The target was a bacterial Fe2OG dioxygenase domain-containing protein.

Target sequence: MYYLMGISLEEKIKKNFNLENSFDQVIINEYEPGQGISNHIDCVSCFEDIIISVSLLSSCVMQFSKDREQQEILLQPRSLLLLSGEARYHWKHGIKAVKNDKWSDTIIPRKRRISITFRKIKE

Starting nanobody (numbered sequentially, not by an antibody scheme): QVQLVESGGGSVQAGGSLRLSCAASGYTHSINAYAWFRQAPGKGDERVAVIRTSTGATNYADSVKGRFTISQDNAKNTVYLQMNSLKPEDTALYYCASYTFLSSGIVSMNWGQGTQVTVSS

Modelled complex:
Amino acid sequence: MYYLMGISLEEKIKKNFNLENSFDQVIINEYEPGQGISNHIDCVSCFEDIIISVSLLSSCVMQFSKDREQQEILLQPRSLLLLSGEARYHWKHGIKAVKNDKWSDTIIPRKRRISITFRKIKE
Amino acid sequence: QVQLVESGGGSVQAGGSLRLSCAASGYTHSINAYAWFRQAPGKGDERVAVIRTSTGATNYADSVKGRFTISQDNAKNTVYLQMNSLKPEDTALYYCASYTFLSSGIVSMNWGQGTQVTVSS
């Protein structure tokens, strides 16, 4: 059972997405301004179809790329992103190692951010 | 930036009624569904009601069926929870959530900080 800010995150996920054999791996990452993670696809042979990432404390922009296409999603605090289908298997995702994000016409300073990633290990 | 602000909580005696509101703002995509959750001390979260914005279709937890009604005003990006016949076990922090179903298999969910409801005997 994983508690941040007094909330049972696993229960929130299960009830939101009807996931019976939900997750058996949890990774907590802390990001300071200037930190990121390179574009990647989570190991296809290691983890099942659905990946969930919860964002806490502050915002950051996540990049999604496939071939020559790019998309951006603003990950806000108290939010959850579920990845499945093409997003899970064909789009790389990452976070630029910058101190400020550009979102629409706004500059958003990076602050300390916590992410919690839930995955199910393939047998 | 998406913001969800709940209001309408408070104290009420058993058998009473309350109406909660949740105002959503800052969206760059259409909201596909709203939900109300509650969290009581020492208990996990419970999703008490869901509404799909496009169809108005609703779903309720068994614990609140017939007593609670979720509704929406899409012009104002606002969702409501009418709570009738309240019981002490309905005491909880109530918060709303919004869901955006993006293409390519992405679901984004945001939730607010909540509003306290206390039901006394």

All structures and binding effects described here were computed, and none was measured.

## Round 1: G105R

The G105R variant was expected to bind far more weakly than the template (the best design so far, here the starting nanobody). G105, in the binder's CDR3 loop, had made backbone hydrogen bonds with target S84. With arginine there, the binder could not be placed reliably. Such a close backbone approach probably left no room for a long side chain.

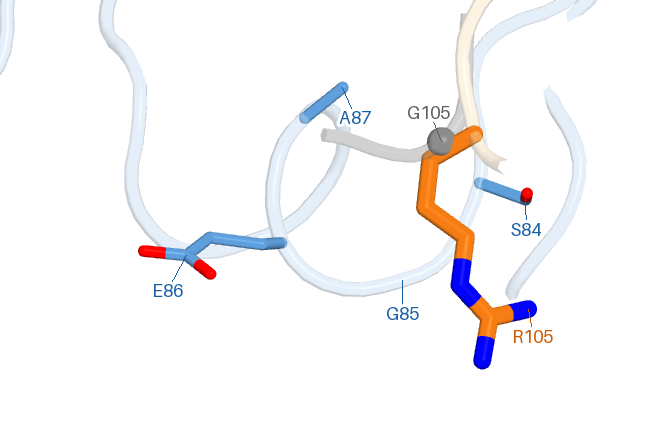
G105R beside target S84, G85, E86 and A87, with the old residue in gray, the new one in orange and target residues in blue. Throughout, dashed lines are the polar contacts of just the one model drawn; a bond that most other predictions lack is treated as absent in the text.

## Round 2: G105A

G105A was weighed against the template, and its predicted binding was judged worse. Even a methyl group at this contact with target S84 left the binding geometry uncertain. The position seemed to need glycine, either for its size or for the backbone angles it allows.

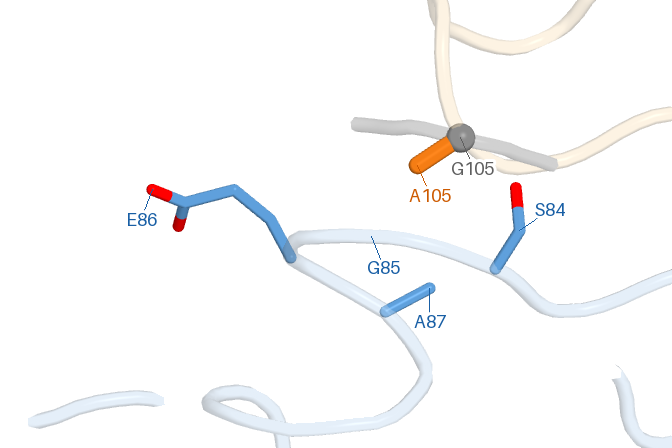
G105A next to the target stretch from S84 to A87.

## Round 3: I106D

The modelled I106D complex held together far less tightly than the template's. Binder I106 had rested on a hydrophobic patch formed by target F64, I73, L81 and A87, and aspartate gave no dependable arrangement. Burying a carboxylate there would likely cost its hydration with little in return.

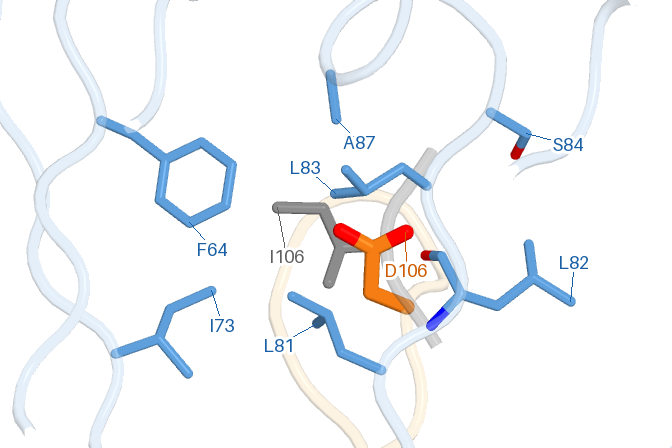
I106D among target F64, I73, L81, L83 and A87.

## Round 4: Y99L

Y99L was predicted to bind more strongly than the template, and took its place. The CDR3 tyrosine had lain against target N16 and hydrogen-bonded to it, whereas leucine leaned on neighboring F17. Binder L102 also gained contact with target I73, while binder G105 lost a hydrogen bond to target S84. A smaller, nonpolar side chain may have let the loop settle better.

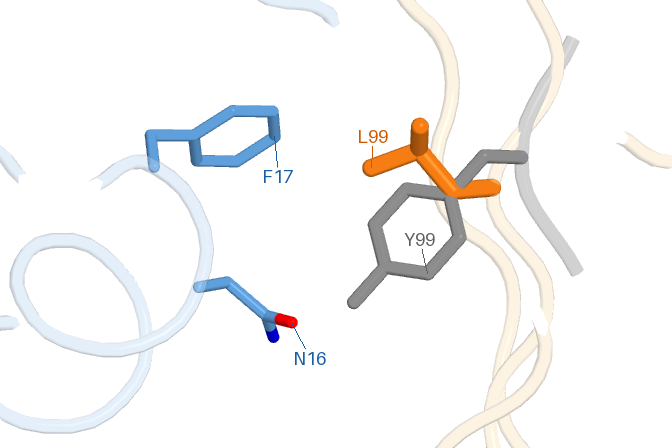
Y99L alongside target N16 and F17.

## Round 5: M109A

Compared with the new template, M109A was judged worse in predicted binding. In CDR3, M109 had reached across target helix residues K12 and N16 and strand residue L80. Alanine kept the backbone hydrogen bond and packing with L80 but fell short of the helix, and binder L102 came away from target I73. The methionine's reach appeared to matter.

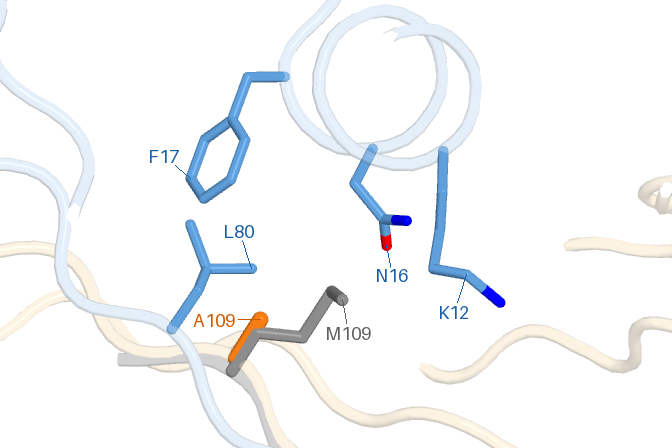
M109A with target K12, N16, F17 and L80.

## Round 6: S108L

The S108L complex was computed to be tighter than the template's, so the swap was carried forward with Y99L. This CDR3 serine had only grazed target L80 and L81. Leucine also brushed target I73 and S79, though all its contacts stayed light, and binder G105 regained its lost hydrogen bond to target S84. Extra nonpolar cover may have helped, but such faint contacts offered only a partial explanation.

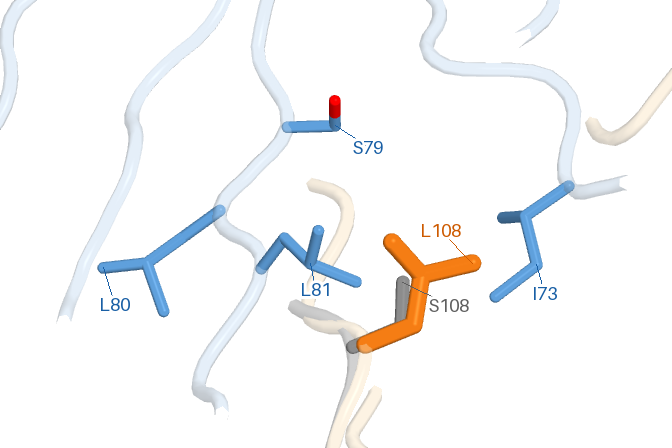
S108L near target I73, S79, L80 and L81.

## Round 7: L99Y+S104G

L99Y+S104G was expected to bind about as well as the template, and neither swap was kept. Binder Y99 traded contact with target F17 for its former hydrogen bond and packing with N16. At CDR3 position 104, glycine gave up serine's packing against target E86 but bonded to that residue's backbone as well as to A87's.

Elsewhere, the backbone of binder S103 gained a hydrogen bond to target Q71, and binder R47 moved its hydrogen bond from the target's K15 backbone to N16. Given round 4, glycine may have offset a cost of tyrosine, but it was not tested alone.

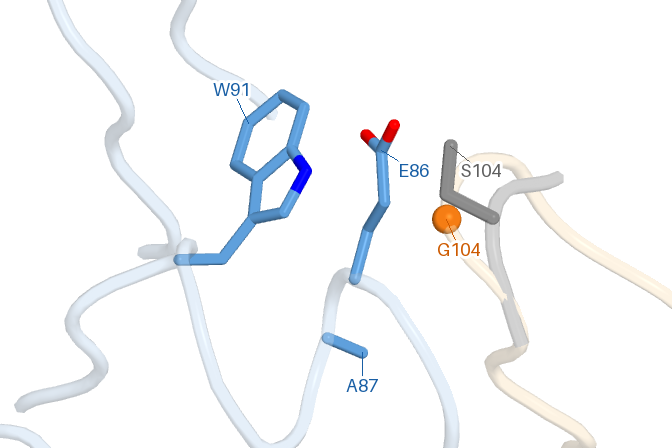
S104G beside target E86, A87 and W91.

## Round 8: M109A

M109A was assessed again, now against the template containing L108, and its predicted binding was again worse. Alanine preserved the backbone hydrogen bond to target L80 but lost methionine's packing against K12, N16 and L80. A new hydrogen bond from binder R47 to target N18 apparently did not compensate.

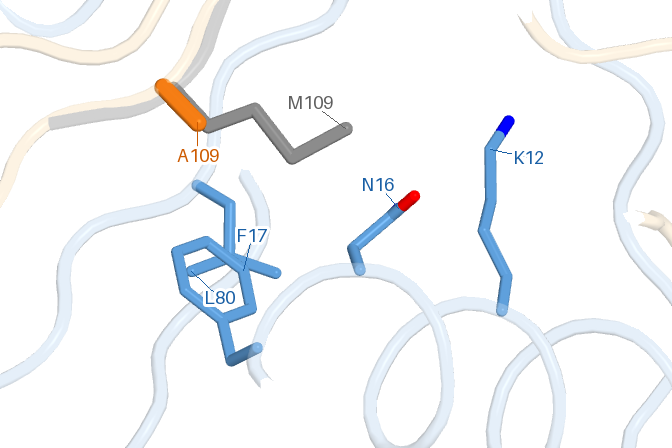
M109A facing target K12, N16, F17 and L80.

## Round 9: V107P

With V107P, the modelled complex was far weaker than the template's. The CDR3 valine had touched target F17 while its backbone paired with target L82, and proline yielded no trustworthy placement. Proline lacks an amide hydrogen and restricts the backbone, so it probably disrupted this pairing with the target strand.

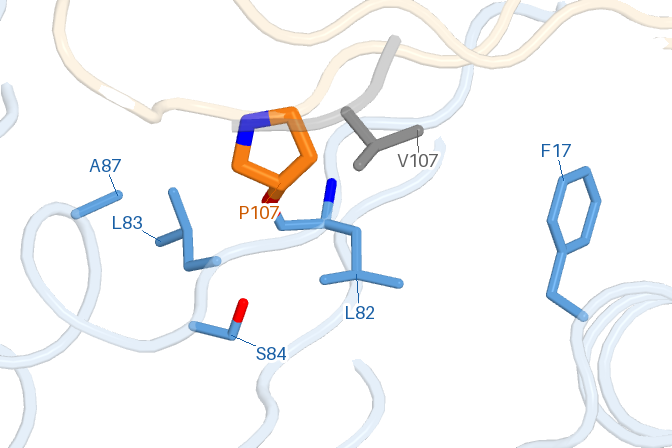
V107P near target F17, L82, L83 and S84.

## Round 10: L99M

L99M was predicted to bind on a par with the template, which kept its leucine. Methionine lost the packing against target F17 and only skimmed N16. That suggested the F17 contact was dispensable at this position, and that the gain in round 4 owed more to removing tyrosine.

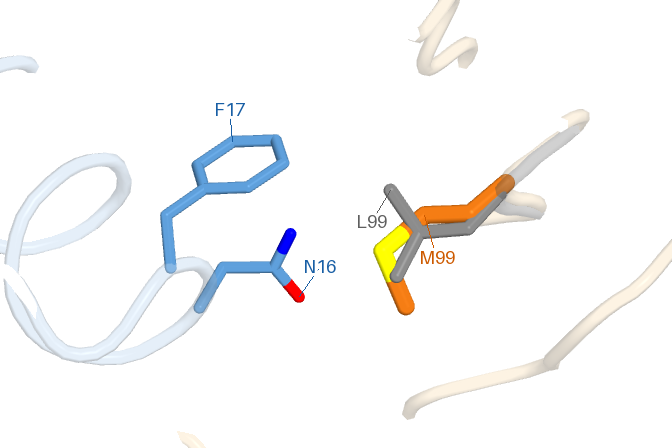
L99M beside target N16 and F17.

## Round 11: L108F

Set against the template, L108F was judged far worse in predicted binding. Where the binder's leucine had made only glancing contacts, phenylalanine pressed on target S79, L80 and L81. The added packing did not itself explain the loss, though a rigid ring may have crowded the strand with which CDR3 paired.

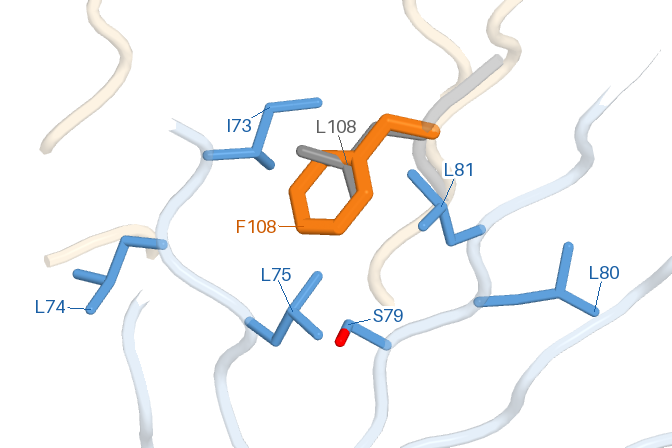
L108F among target I73, L74, L75, S79, L80 and L81.

## Round 12: S104D+I106F

The S104D+I106F complex was computed to hold more tightly than the template's, and both swaps were adopted. Binder F106 kept isoleucine's contacts with target F64, I73 and A87 and added L83 and W91, as might be expected of a larger hydrophobic group in that pocket.

Binder D104 retained serine's packing against target E86 and backbone bond to A87. It added a salt bridge to target K66, a hydrogen bond to W91 and a backbone bond to E86, although it also brought its negative charge close to E86's. Either swap, or both, could have supplied the gain.

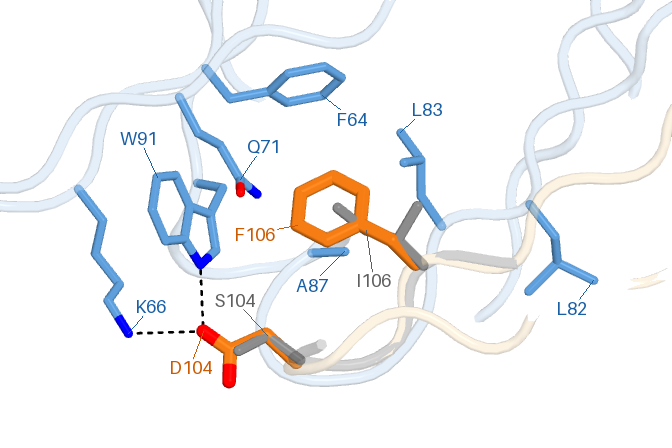
S104D+I106F with target F64, K66, L83, A87 and W91.

## Round 13: V107W

V107W was expected to bind more strongly than the template, and replaced it. Like valine, tryptophan lay against target F17 and L82 and kept the backbone bond to L82. Binder L102 and L108 gained packing against target I73 and L81, respectively, while binder D104 lost its salt bridge to target K66 and its backbone bonds to E86 and A87. Broader hydrophobic burial plausibly outweighed those polar losses.

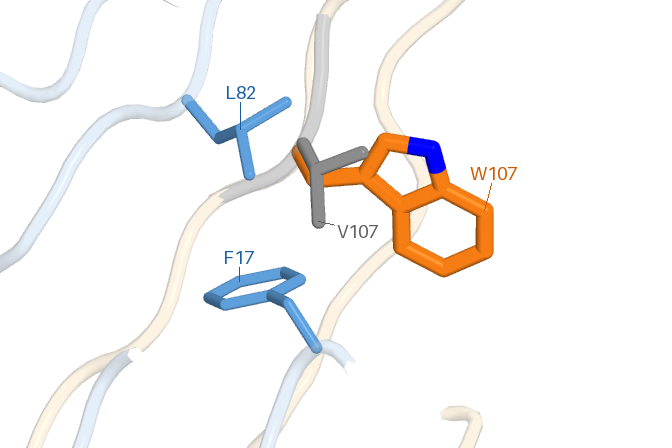
V107W against target F17 and L82.

## Round 14: N110A

When N110A was compared with this template, its predicted binding came out far worse. The CDR3 asparagine had only brushed target Q76, R78 and S79, and alanine still brushed the last two. Binder L108 lost its packing against target L81. These small changes did not account for so large a drop, though asparagine may have supported the loop's shape.

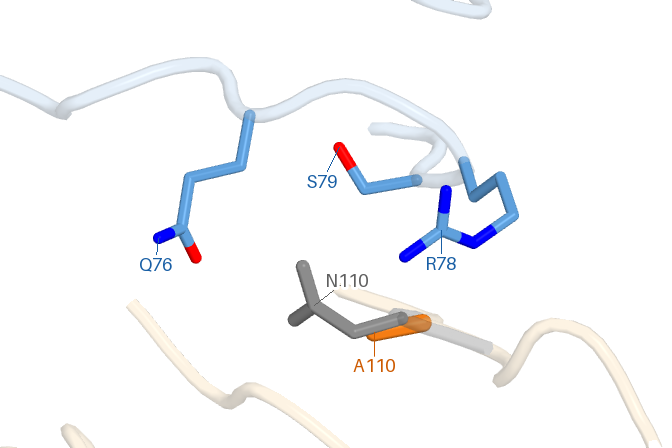
N110A near target Q76, R78 and S79.

## Round 15: M109P

The modelled M109P complex bound far less tightly than the template's. Binder M109 had supplied both packing against target K12, N16 and L80 and a backbone bond to L80. Proline left the binder without a reliable position, probably because it compromised both the side-chain reach and the backbone pairing, the latter of which alanine had spared.

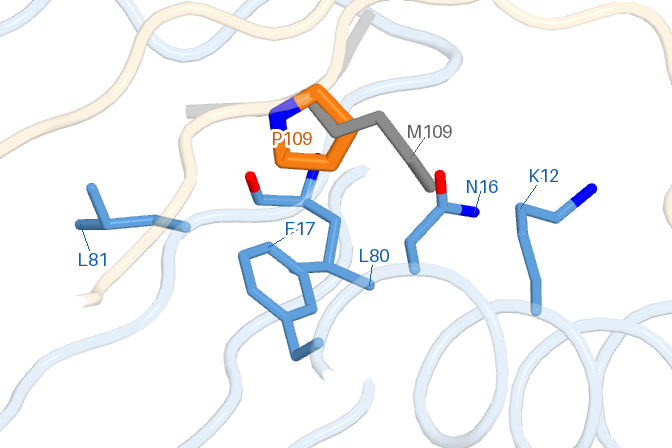
M109P laid onto the template's pose, with target K12, N16, F17, L80 and L81.

## Round 16: F106Y+M109I

F106Y+M109I was predicted to bind far more weakly than the template, and was dropped. No convincing arrangement emerged, so new contacts could not be read. Tyrosine may have pushed a hydroxyl into the nonpolar pocket around target F64, I73 and L83, while the shorter, branched isoleucine may have fitted poorly between target K12, N16 and L80. The two effects could not be separated.

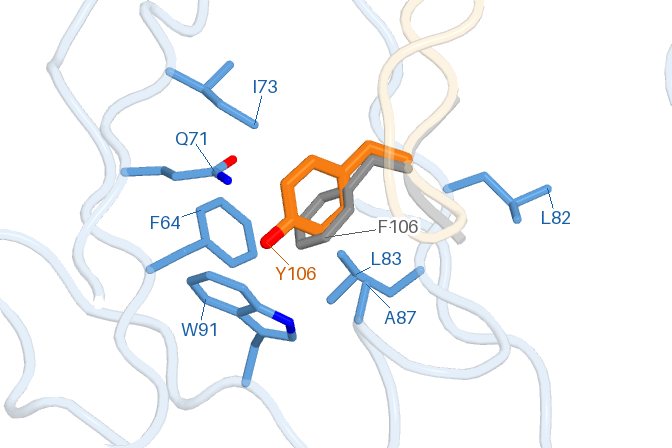
F106Y among target F64, Q71, I73, L83, A87 and W91.

## The final design

The best design was the template from round 13, carrying Y99L+S104D+I106F+V107W+S108L. Its predicted binding was far better than the starting nanobody's, and its interface was modelled with confidence.

Final sequence: QVQLVESGGGSVQAGGSLRLSCAASGYTHSINAYAWFRQAPGKGDERVAVIRTSTGATNYADSVKGRFTISQDNAKNTVYLQMNSLKPEDTALYYCASLTFLSDGFWLMNWGQGTQVTVSS

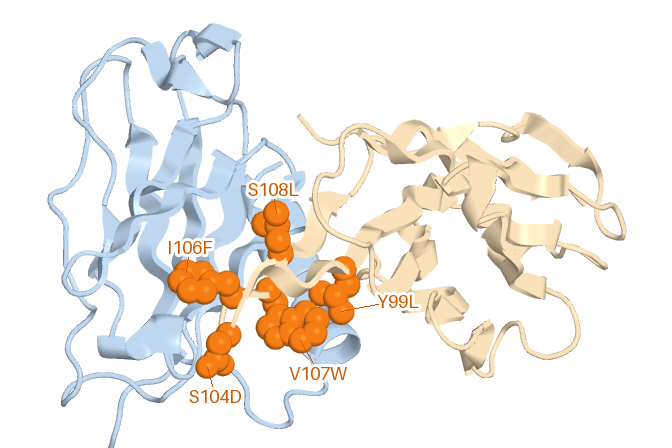
The whole final complex, with the target in pale blue, the binder in pale orange and side chains that differ from the start as orange spheres.

## What this target wanted from a binder

The predictions favored a binder running alongside the target's R78 to S84 stretch, with backbone hydrogen bonds from binder G105, W107, M109 and W111 to target S84, L82, L80 and R78, respectively. Framework residues added contacts that no swap tested, notably binder F37, D45 and Y95 around target K12.

Along that pairing, the preferred side chains were mostly hydrophobic: tryptophan at binder 107 over target F17 and L82, leucine at 108 against target L81, and methionine at 109 reaching target K12 and N16. Binder 106 suited a nonpolar residue in the pocket by target F64 and W91, with phenylalanine favored when introduced together with D104. Binder 99 accepted leucine or methionine, while G105 and N110 were best left alone.

The predictions argued against any side chain at 105, a negative charge at 106, proline at 107 or 109, phenylalanine at 108, alanine at 109 or 110, and the F106Y+M109I pair. Overall, they favored filling the target's hydrophobic surfaces as far as the backbone pairing appeared to allow.